Target, a CARD domain-containing protein from Plectus sambesii: MDSKEQHALNYCMTLIVDNMNVMSVVDHLRVILTNEEVEIIKAIEISQNQRRELIDILRRKEKQQTPFKRLLRALSSDRVGQGWLANEIQAIYNQEDKVTEFGRVTNVLLSGAEIDDALQK

Starting design, a 68-residue minibinder: SPSEELTRTYLNIERIAKALGMTVEEFMAYIAGMTLEEVKELMKKMGLSSEERYQVVAVWLKLKRKQQ

Modelled complex:
């Protein structure tokens, strides 16, 4: 995955871990998941860890397999019914230019002591 | 590519700005024209969390340093 895609998943990880319908999503992703990967996911008993494992597998896929795009399409499908989660992830992906510009404008090194001193005054 | 920490800071600042009816850019210009005491009064009035206060003061200090 590229850096914008990684960022969007990292930011939304709590929403994904708490909410994703992992097995329905896996069913849509069979074209890029191996039988071994599917069995690894199925074997995980704790839902939060199962969701993390799917995301970790997708991070390692080749760029040309388009795992990020396929994940968002799976979430938005009628069978999975999690278009709201796909929209949250897409929104963060689209915000990267704004975050990059914010980083450029605020690119100044500060120590924690400087910030703490300001807060105490 | 922006870090997770930078992105979390941006999105918190965006939420704070939105509560004032502002974009992030408008909010930064707004606080850049303020003293530290005025920023602290604003944060108290808005009831910001400790993390949010830390982030706003850090942004304010960075903006003030760029003015030097």
């Amino acid at each position: 995955m590229d850096s914008k895609e990684q960022h969007a998943l990292n930011y939304c990880m709590t929403l994904i871990v708490d909410n994703m319908n992992v097995m329905s999503v896996v069913d849509h992703l069979r074209v890029i998941l191996t039988n071994e990967e599917v069995e690894i996911i199925k074997a995980i008993e704790i839902s939060q860890n199962q969701r993390r494992e799917l995301i970790d597998i997708l991070r390692r896929k080749e760029k040309q397999q388009t795992p990020f795009k396929r994940l968002l399409r799976a979430l938005s499908s009628d069978r999975v019914g999690q278009g709201w989660l796909a929209n949250e992830i897409q929104a963060i992906y689209n915000q990267e230019d704004k975050v990059t510009e914010f980083g450029r404008v605020t690119n100044v090194l500060l120590s924690g002591a400087e910030i703490d001193d300001a807060l105490q005054k | 590519s922006p870090s997770e920490e930078l992105t979390r800071t941006y999105l918190n600042i965006e939420r704070i700005a939105k509560a004032l009816g502002m974009t992030v850019e408008e909010f930064m210009a707004y606080i850049a024209g303020m003293t530290l005491e005025e920023v602290k009064e604003l944060m108290k009035k808005m009831g910001l969390s400790s993390e949010e206060r830390y982030q706003v003061v850090a942004v304010w200090l960075k903006l003030k340093r760029k003015q030097q």

The starting design lay across the C-terminal part of the target. Binder helices 1 and 2 gathered around target V99 and F102. Helix 4 followed the target from R104 through the N107–L110 loop to I115 and L119, and helix 3 met the target's tail at A118–K121.

All structures and binding changes here were computational predictions, and none was confirmed by measurement. Each candidate was built on and compared with the reference, the best design up to that point.

## Candidate 1: K40R

Binder K40, in helix 3, hydrogen-bonded to the backbone of target A118, L119 and K121 and rested against the latter two. The K40R variant brought no predicted gain or loss, and the reference stood.

Arginine kept only the bond to A118, while binder V57 picked up contact with that residue. Either positive side chain may suit the backbone carbonyls at this helix end.

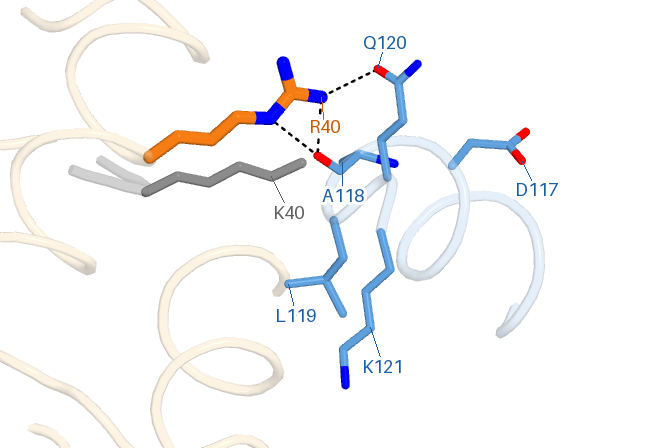
K40R beside target A118, L119 and K121, with the old side chain gray, the new one orange and target residues blue, as in all the close-ups. In every panel, a dashed line is a polar contact in that particular model; the text goes by what most predictions agree on, which may be fewer bonds.

## Candidate 2: T7H

Binder T7, in helix 1, lay against target V99. The binder bearing T7H was predicted to engage the target about as tightly as the reference and was not adopted.

Histidine still touched V99 and added a hydrogen bond to target E96, and binder I13 reached target F102. Binder P2, however, lost E96 and V99, so the gains and losses may have cancelled.

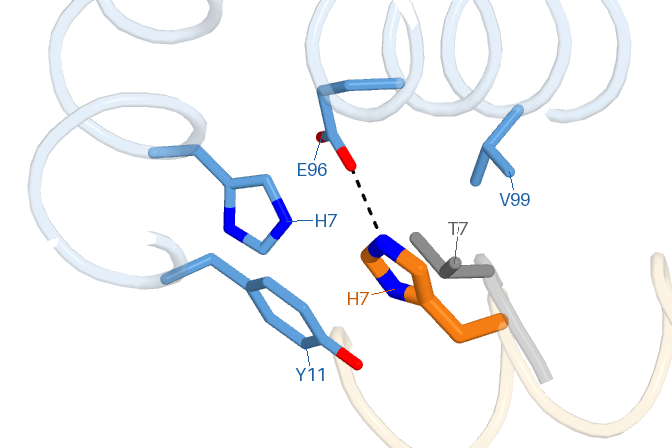
T7H with target H7, Y11, E96 and V99.

## Candidate 3: M28A

Binder M28, in helix 2, packed against target F102. The M28A variant outperformed the reference in predicted binding and replaced it.

Alanine made no steady target contact, but binder S1 and P2 now engaged target H7, and S1 hydrogen-bonded to the backbone of target S3. Removing a bulky side chain may have let the binder settle differently, although the local contacts do not explain the gain.

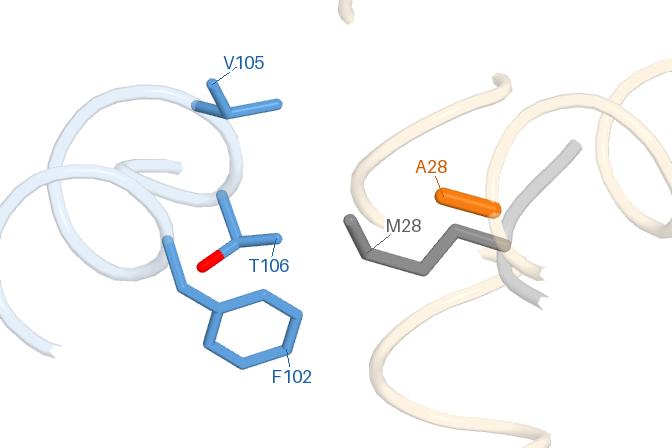
M28A with target F102, V105 and T106.

## Candidate 4: Y54Q

Binder Y54, in helix 4, covered target I115 and L119. Y54Q appeared unfavorable to predicted binding and was set aside.

Glutamine held I115 but lost L119. Binder K62 gained target N107, while binder K40, R65 and K66 each gave up some contact. A broad ring probably covers these greasy target side chains better than a narrow, polar amide.

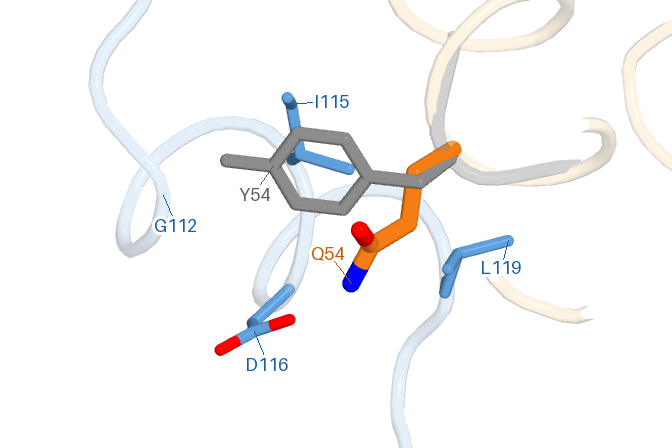
Y54Q with target G112, I115, D116 and L119.

## Candidate 5: V57W+A58W

In binder helix 4, V57 touched target L119 and A58 touched target I115. With V57W+A58W, predicted affinity fell sharply, and the reference stayed.

W57 had no steady partner, and W58 lay against target V108 and L110 instead of I115. Binder L36 and K40 also lost contacts with the target's tail. The paired tryptophans were probably too large for this closely fitted surface, though neither was tested alone.

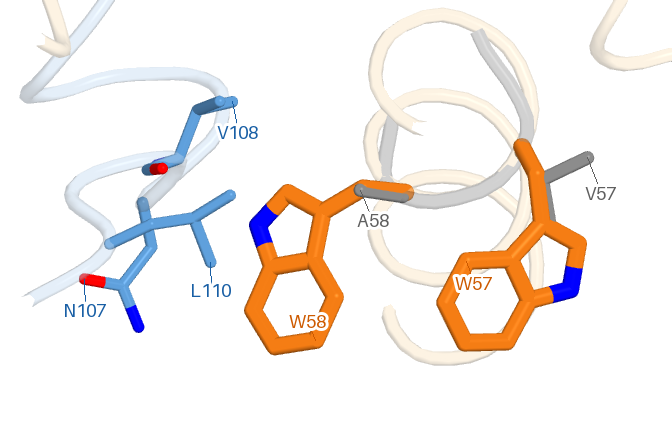
V57W+A58W with target N107, V108 and L110, the old binder laid onto the new pose.

## Candidate 6: L63I

Binder L63, in helix 4, only grazed target V105. The L63I variant was computed to bind neither better nor worse and was not kept.

Isoleucine made no steady target contact. A swap between similar hydrophobic residues at the interface's edge presumably had little to disturb.

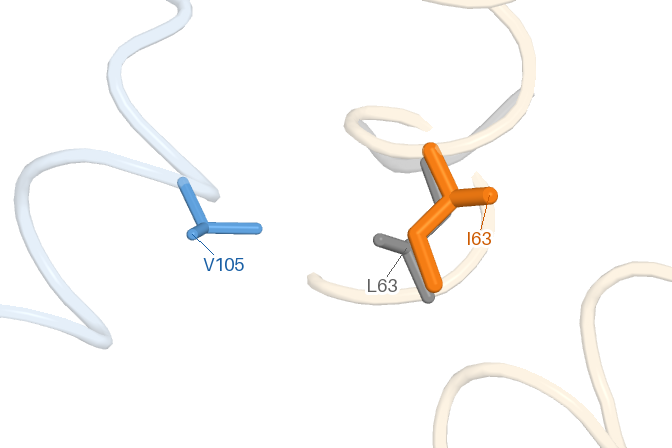
L63I near target V105.

## Candidate 7: L11F+E37K

In the reference, binder L11 in helix 1 rested on target Y11, and binder E37 in helix 3 brushed target K121. The binder bearing L11F+E37K was predicted to engage the target far less tightly and was discarded.

The phenylalanine touched target Q95 instead of Y11, and K37 had no steady contact. Binder S1, E4 and E14 lost their respective links to target E96, Y11 and Q95. The larger ring may have displaced helix 1, but the charge reversal near K121 could also have contributed.

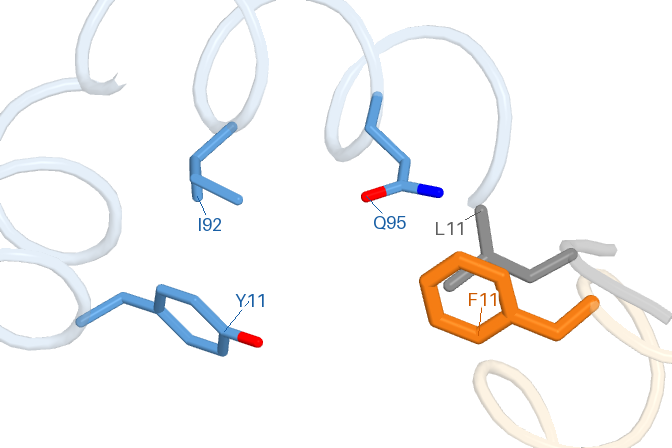
L11F with target Y11, I92 and Q95.

## Candidate 8: Y10T+L11T

Binder Y10, in helix 1, spanned target K98, V99 and F102, while binder L11 met target Y11. The Y10T+L11T variant fell far short of the reference in predicted binding and was dropped.

The complex could not be modelled with confidence, so no new contacts could be read. Short, polar threonines would plausibly leave much of this hydrophobic surface uncovered, but their separate effects were unresolved.

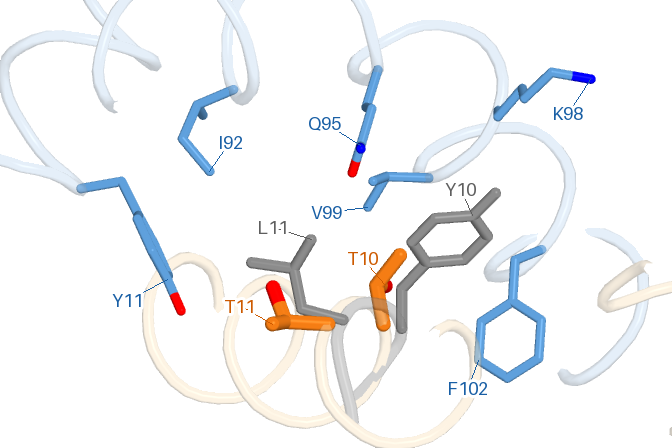
Y10T+L11T with target Y11, K98, V99 and F102, the variant laid onto the earlier design's pose.

## Candidate 9: L36Q

Binder L36, in helix 3, sat against target A118. L36Q appeared strongly unfavorable to predicted binding, leaving the reference in place.

No reliable binding arrangement emerged. Alanine's methyl group offers an amide no hydrogen-bonding partner, so glutamine may have been a poor match. Leucine may also have supported the binder's own fold.

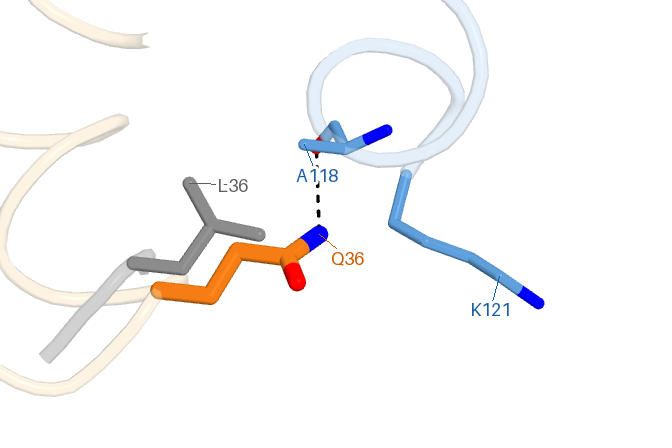
L36Q with target A118 and K121.

## Candidate 10: K66E

Binder K66, in helix 4, hydrogen-bonded to the backbone of target R104 and V105 and lay along V105 and V108. As a result of K66E, much predicted affinity was lost, and the mutation was rejected.

Glutamate only skimmed V105 and V108. Lysine can donate hydrogen bonds to the carbonyls exposed at a helix's C-terminal end, whereas a carboxylate cannot and is probably repelled there.

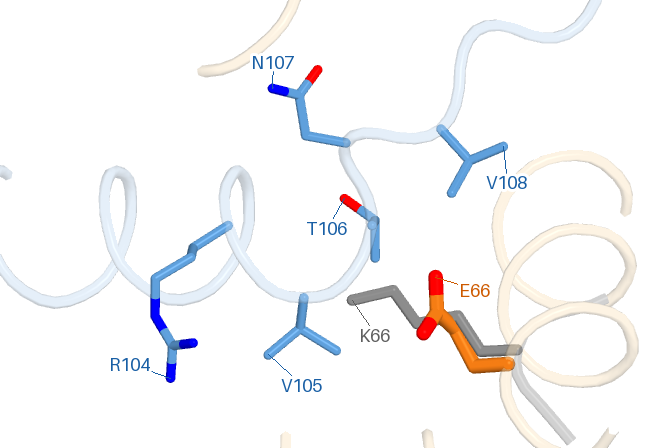
K66E with target R104, V105 and V108.

## Candidate 11: L6K

Binder L6, in helix 1, nestled against target V99, F102 and G103. The L6K variant was predicted to bind far worse and was dropped.

Its position on the target was too uncertain to interpret. Glycine leaves room on a helix surface that leucine can fill, and burying a charged amine there would probably be costly.

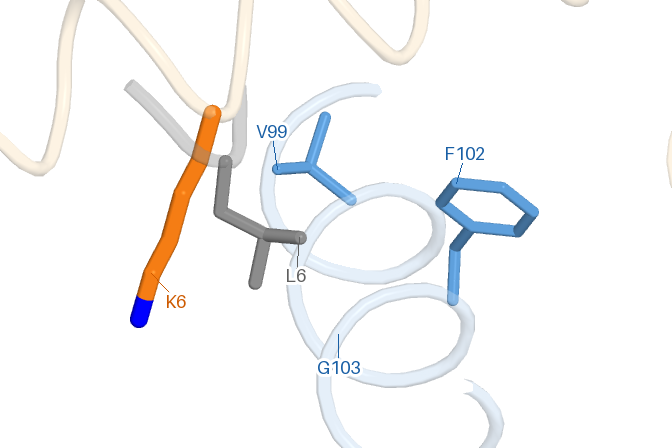
L6K with target V99, F102 and G103.

## Candidate 12: Y10L

Binder Y10 lay across target K98, V99 and F102. The binder bearing Y10L was expected to engage the target far less tightly than the reference, which was retained.

No trustworthy model of the complex resulted. Since leucine is also hydrophobic, greasiness alone seemed insufficient. Tyrosine's reach and flat ring probably mattered, a reading that also fits Y10T+L11T.

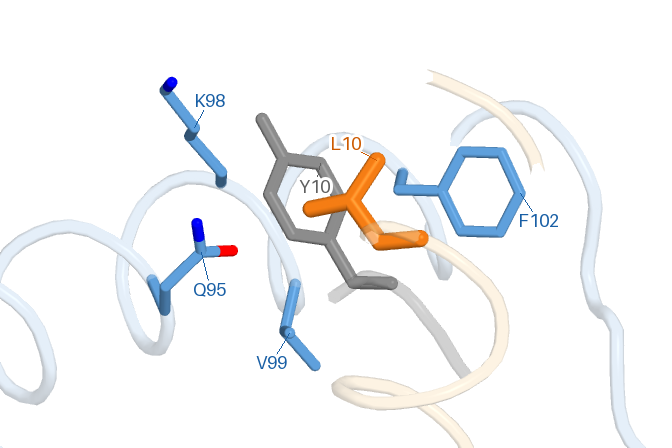
Y10L with target Q95, K98, V99 and F102.

## Candidate 13: L11S+K66M

Binder L11 touched target Y11, and binder K66 bonded to the backbone of target R104 and V105. The L11S+K66M variant greatly underperformed the reference in predicted binding and was not carried forward.

Serine traded Y11 for a hydrogen bond to target Q95, which binder Y10 now touched and binder E14 released. Methionine packed against target V105 and V108 but made no backbone bonds. That echoed K66E and suggested that lysine's amine mattered, though L11S may share the responsibility.

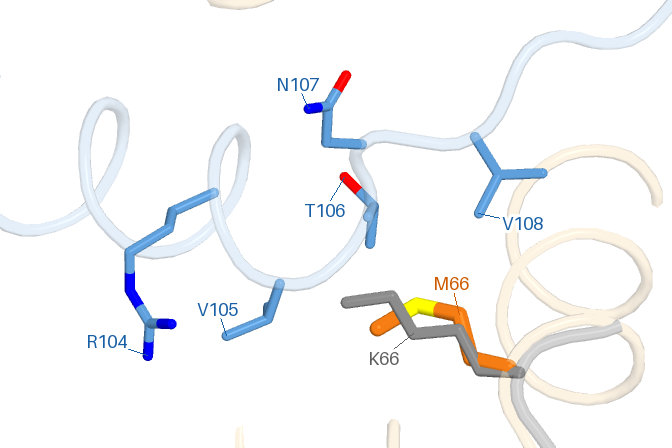
K66M with target R104, V105 and V108.

## Candidate 14: E14K+R65K

Binder E14, in helix 1, hydrogen-bonded to target Q95. Binder R65, in helix 4, touched target V108, bonded to the L109 backbone and formed a salt bridge with E114. E14K+R65K appeared favorable to predicted binding, and this candidate became the reference.

Both lysines preserved those interactions, and K65 added target L110. Binder Y10 gained target Q95, and binder E25 formed a salt bridge with target K98. The benefit may have come from a closer fit at the loop, more favorable charge near K98, or both.

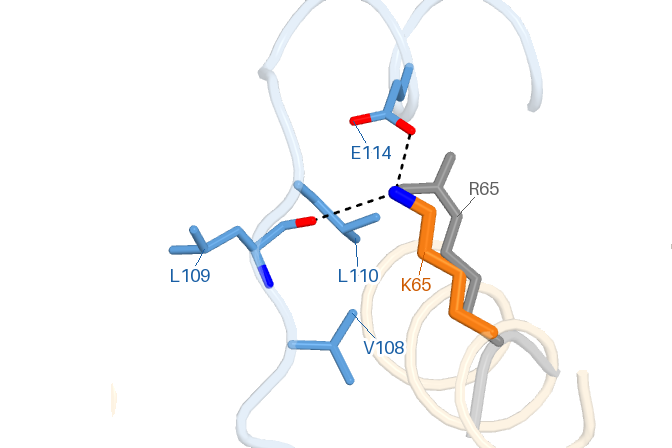
R65K with target V108, L109, L110 and E114.

## Candidate 15: L36D+K62L

Binder L36 contacted target A118, while binder K62, in helix 4, stretched along target T106, V108 and L110. With L36D+K62L, predicted affinity dropped steeply, and the reference was unchanged.

The binder could not be placed with confidence. Given L36Q, another polar residue at position 36 might have been enough to cause this, so little could be concluded about K62L.

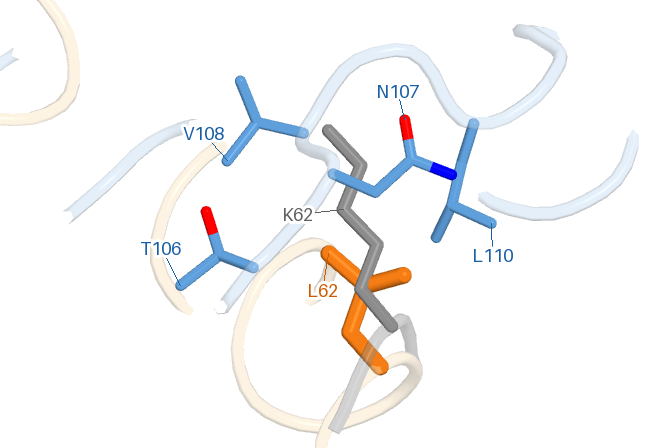
K62L with target T106, N107, V108 and L110.

## Candidate 16: E4F+V59T

Binder E4, in helix 1, touched target Y11, and binder V59, in helix 4, now only brushed target F102 and T106. The E4F+V59T variant was predicted to bind better and was kept as the new reference.

Phenylalanine spread across target H7, N10 and Y11, while binder T59 and I13 both packed against target F102. An aromatic ring plausibly suited the histidine and tyrosine better than glutamate did, but the improvement could not be assigned to either mutation alone.

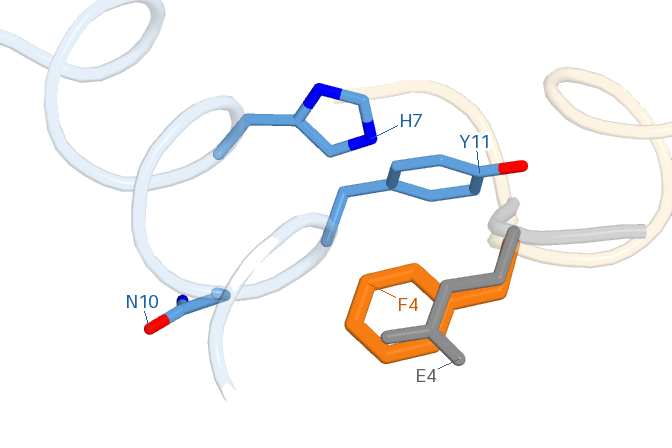
E4F with target H7, N10 and Y11.

## Candidate 17: R53H

Binder R53, in helix 4, made only glancing contact with target L119. The binder bearing R53H was modelled to engage the target about as tightly as the reference and was not adopted.

Histidine was similarly peripheral, although binder L61 gained contact with target A118. Neither side chain at position 53 seemed to contribute much.

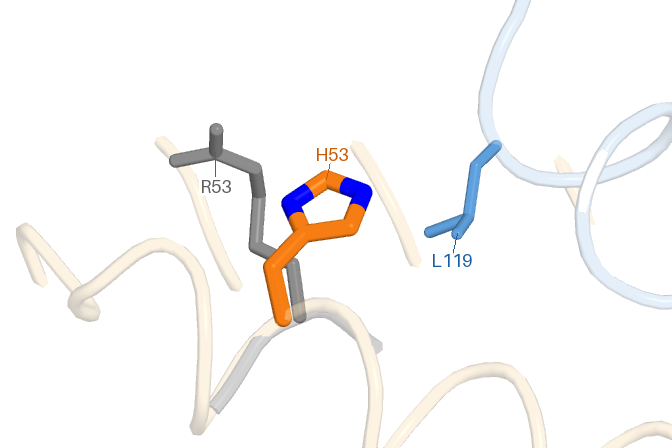
R53H near target L119.

## Candidate 18: T7L+G33E

Binder T7 now rested against target H7 and Y11, while binder G33, in helix 2, had no steady target contact. The T7L+G33E variant lagged far behind the reference in predicted binding and was discarded.

Leucine added target I92 and V99, and E33 stayed clear of the target. Binder P2 lost target H7, and binder K66 lost its bond to the target V105 backbone. These contacts do not readily explain so large a decline. Leucine may have shifted helix 1, or replacing glycine may have strained the binder.

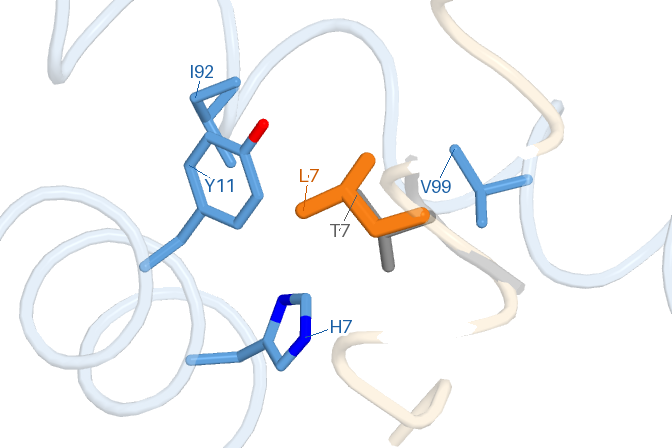
T7L with target H7, Y11, I92 and V99.

## The final design

The best design overall was candidate 16, carrying E4F+E14K+M28A+V59T+R65K. Its interface was modelled with confidence, and its predicted binding was far better than the starting design's.

Final sequence: SPSFELTRTYLNIKRIAKALGMTVEEFAAYIAGMTLEEVKELMKKMGLSSEERYQVVATWLKLKKKQQ

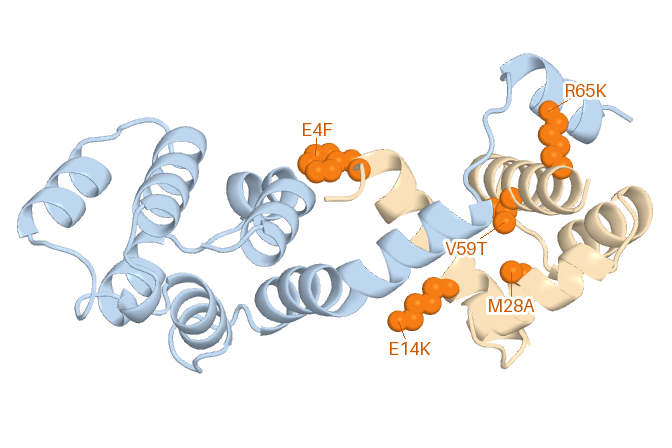
The whole final complex, with the target pale blue, the binder pale orange and side chains that differ from the start as orange spheres.

## What this target wants

The predictions favored hydrophobic cover for target V99, F102 and G103, supplied by leucine at binder position 6 and tyrosine at 10, with small alanine preferred over methionine at 28. At the target's tail, they favored leucine at binder position 36 against A118 and tyrosine at 54 over I115 and L119, with compact residues at 57 and 58. Binder F4 and L11 extended the interface onto the target's N-terminal helix, though neither was tested in isolation.

Positive side chains suited the target's exposed backbone carbonyls: lysine at binder position 66, and lysine or arginine at 40. Lysines at 14 and 65, facing target Q95 and E114, were favored as a pair. Binder positions 53 and 63 tolerated the substitutions tried.

The predictions argued against polar or charged replacements at binder positions 6, 36 and 54, losing the ring at 10, paired bulky residues at 57 and 58, and a negative charge at 66.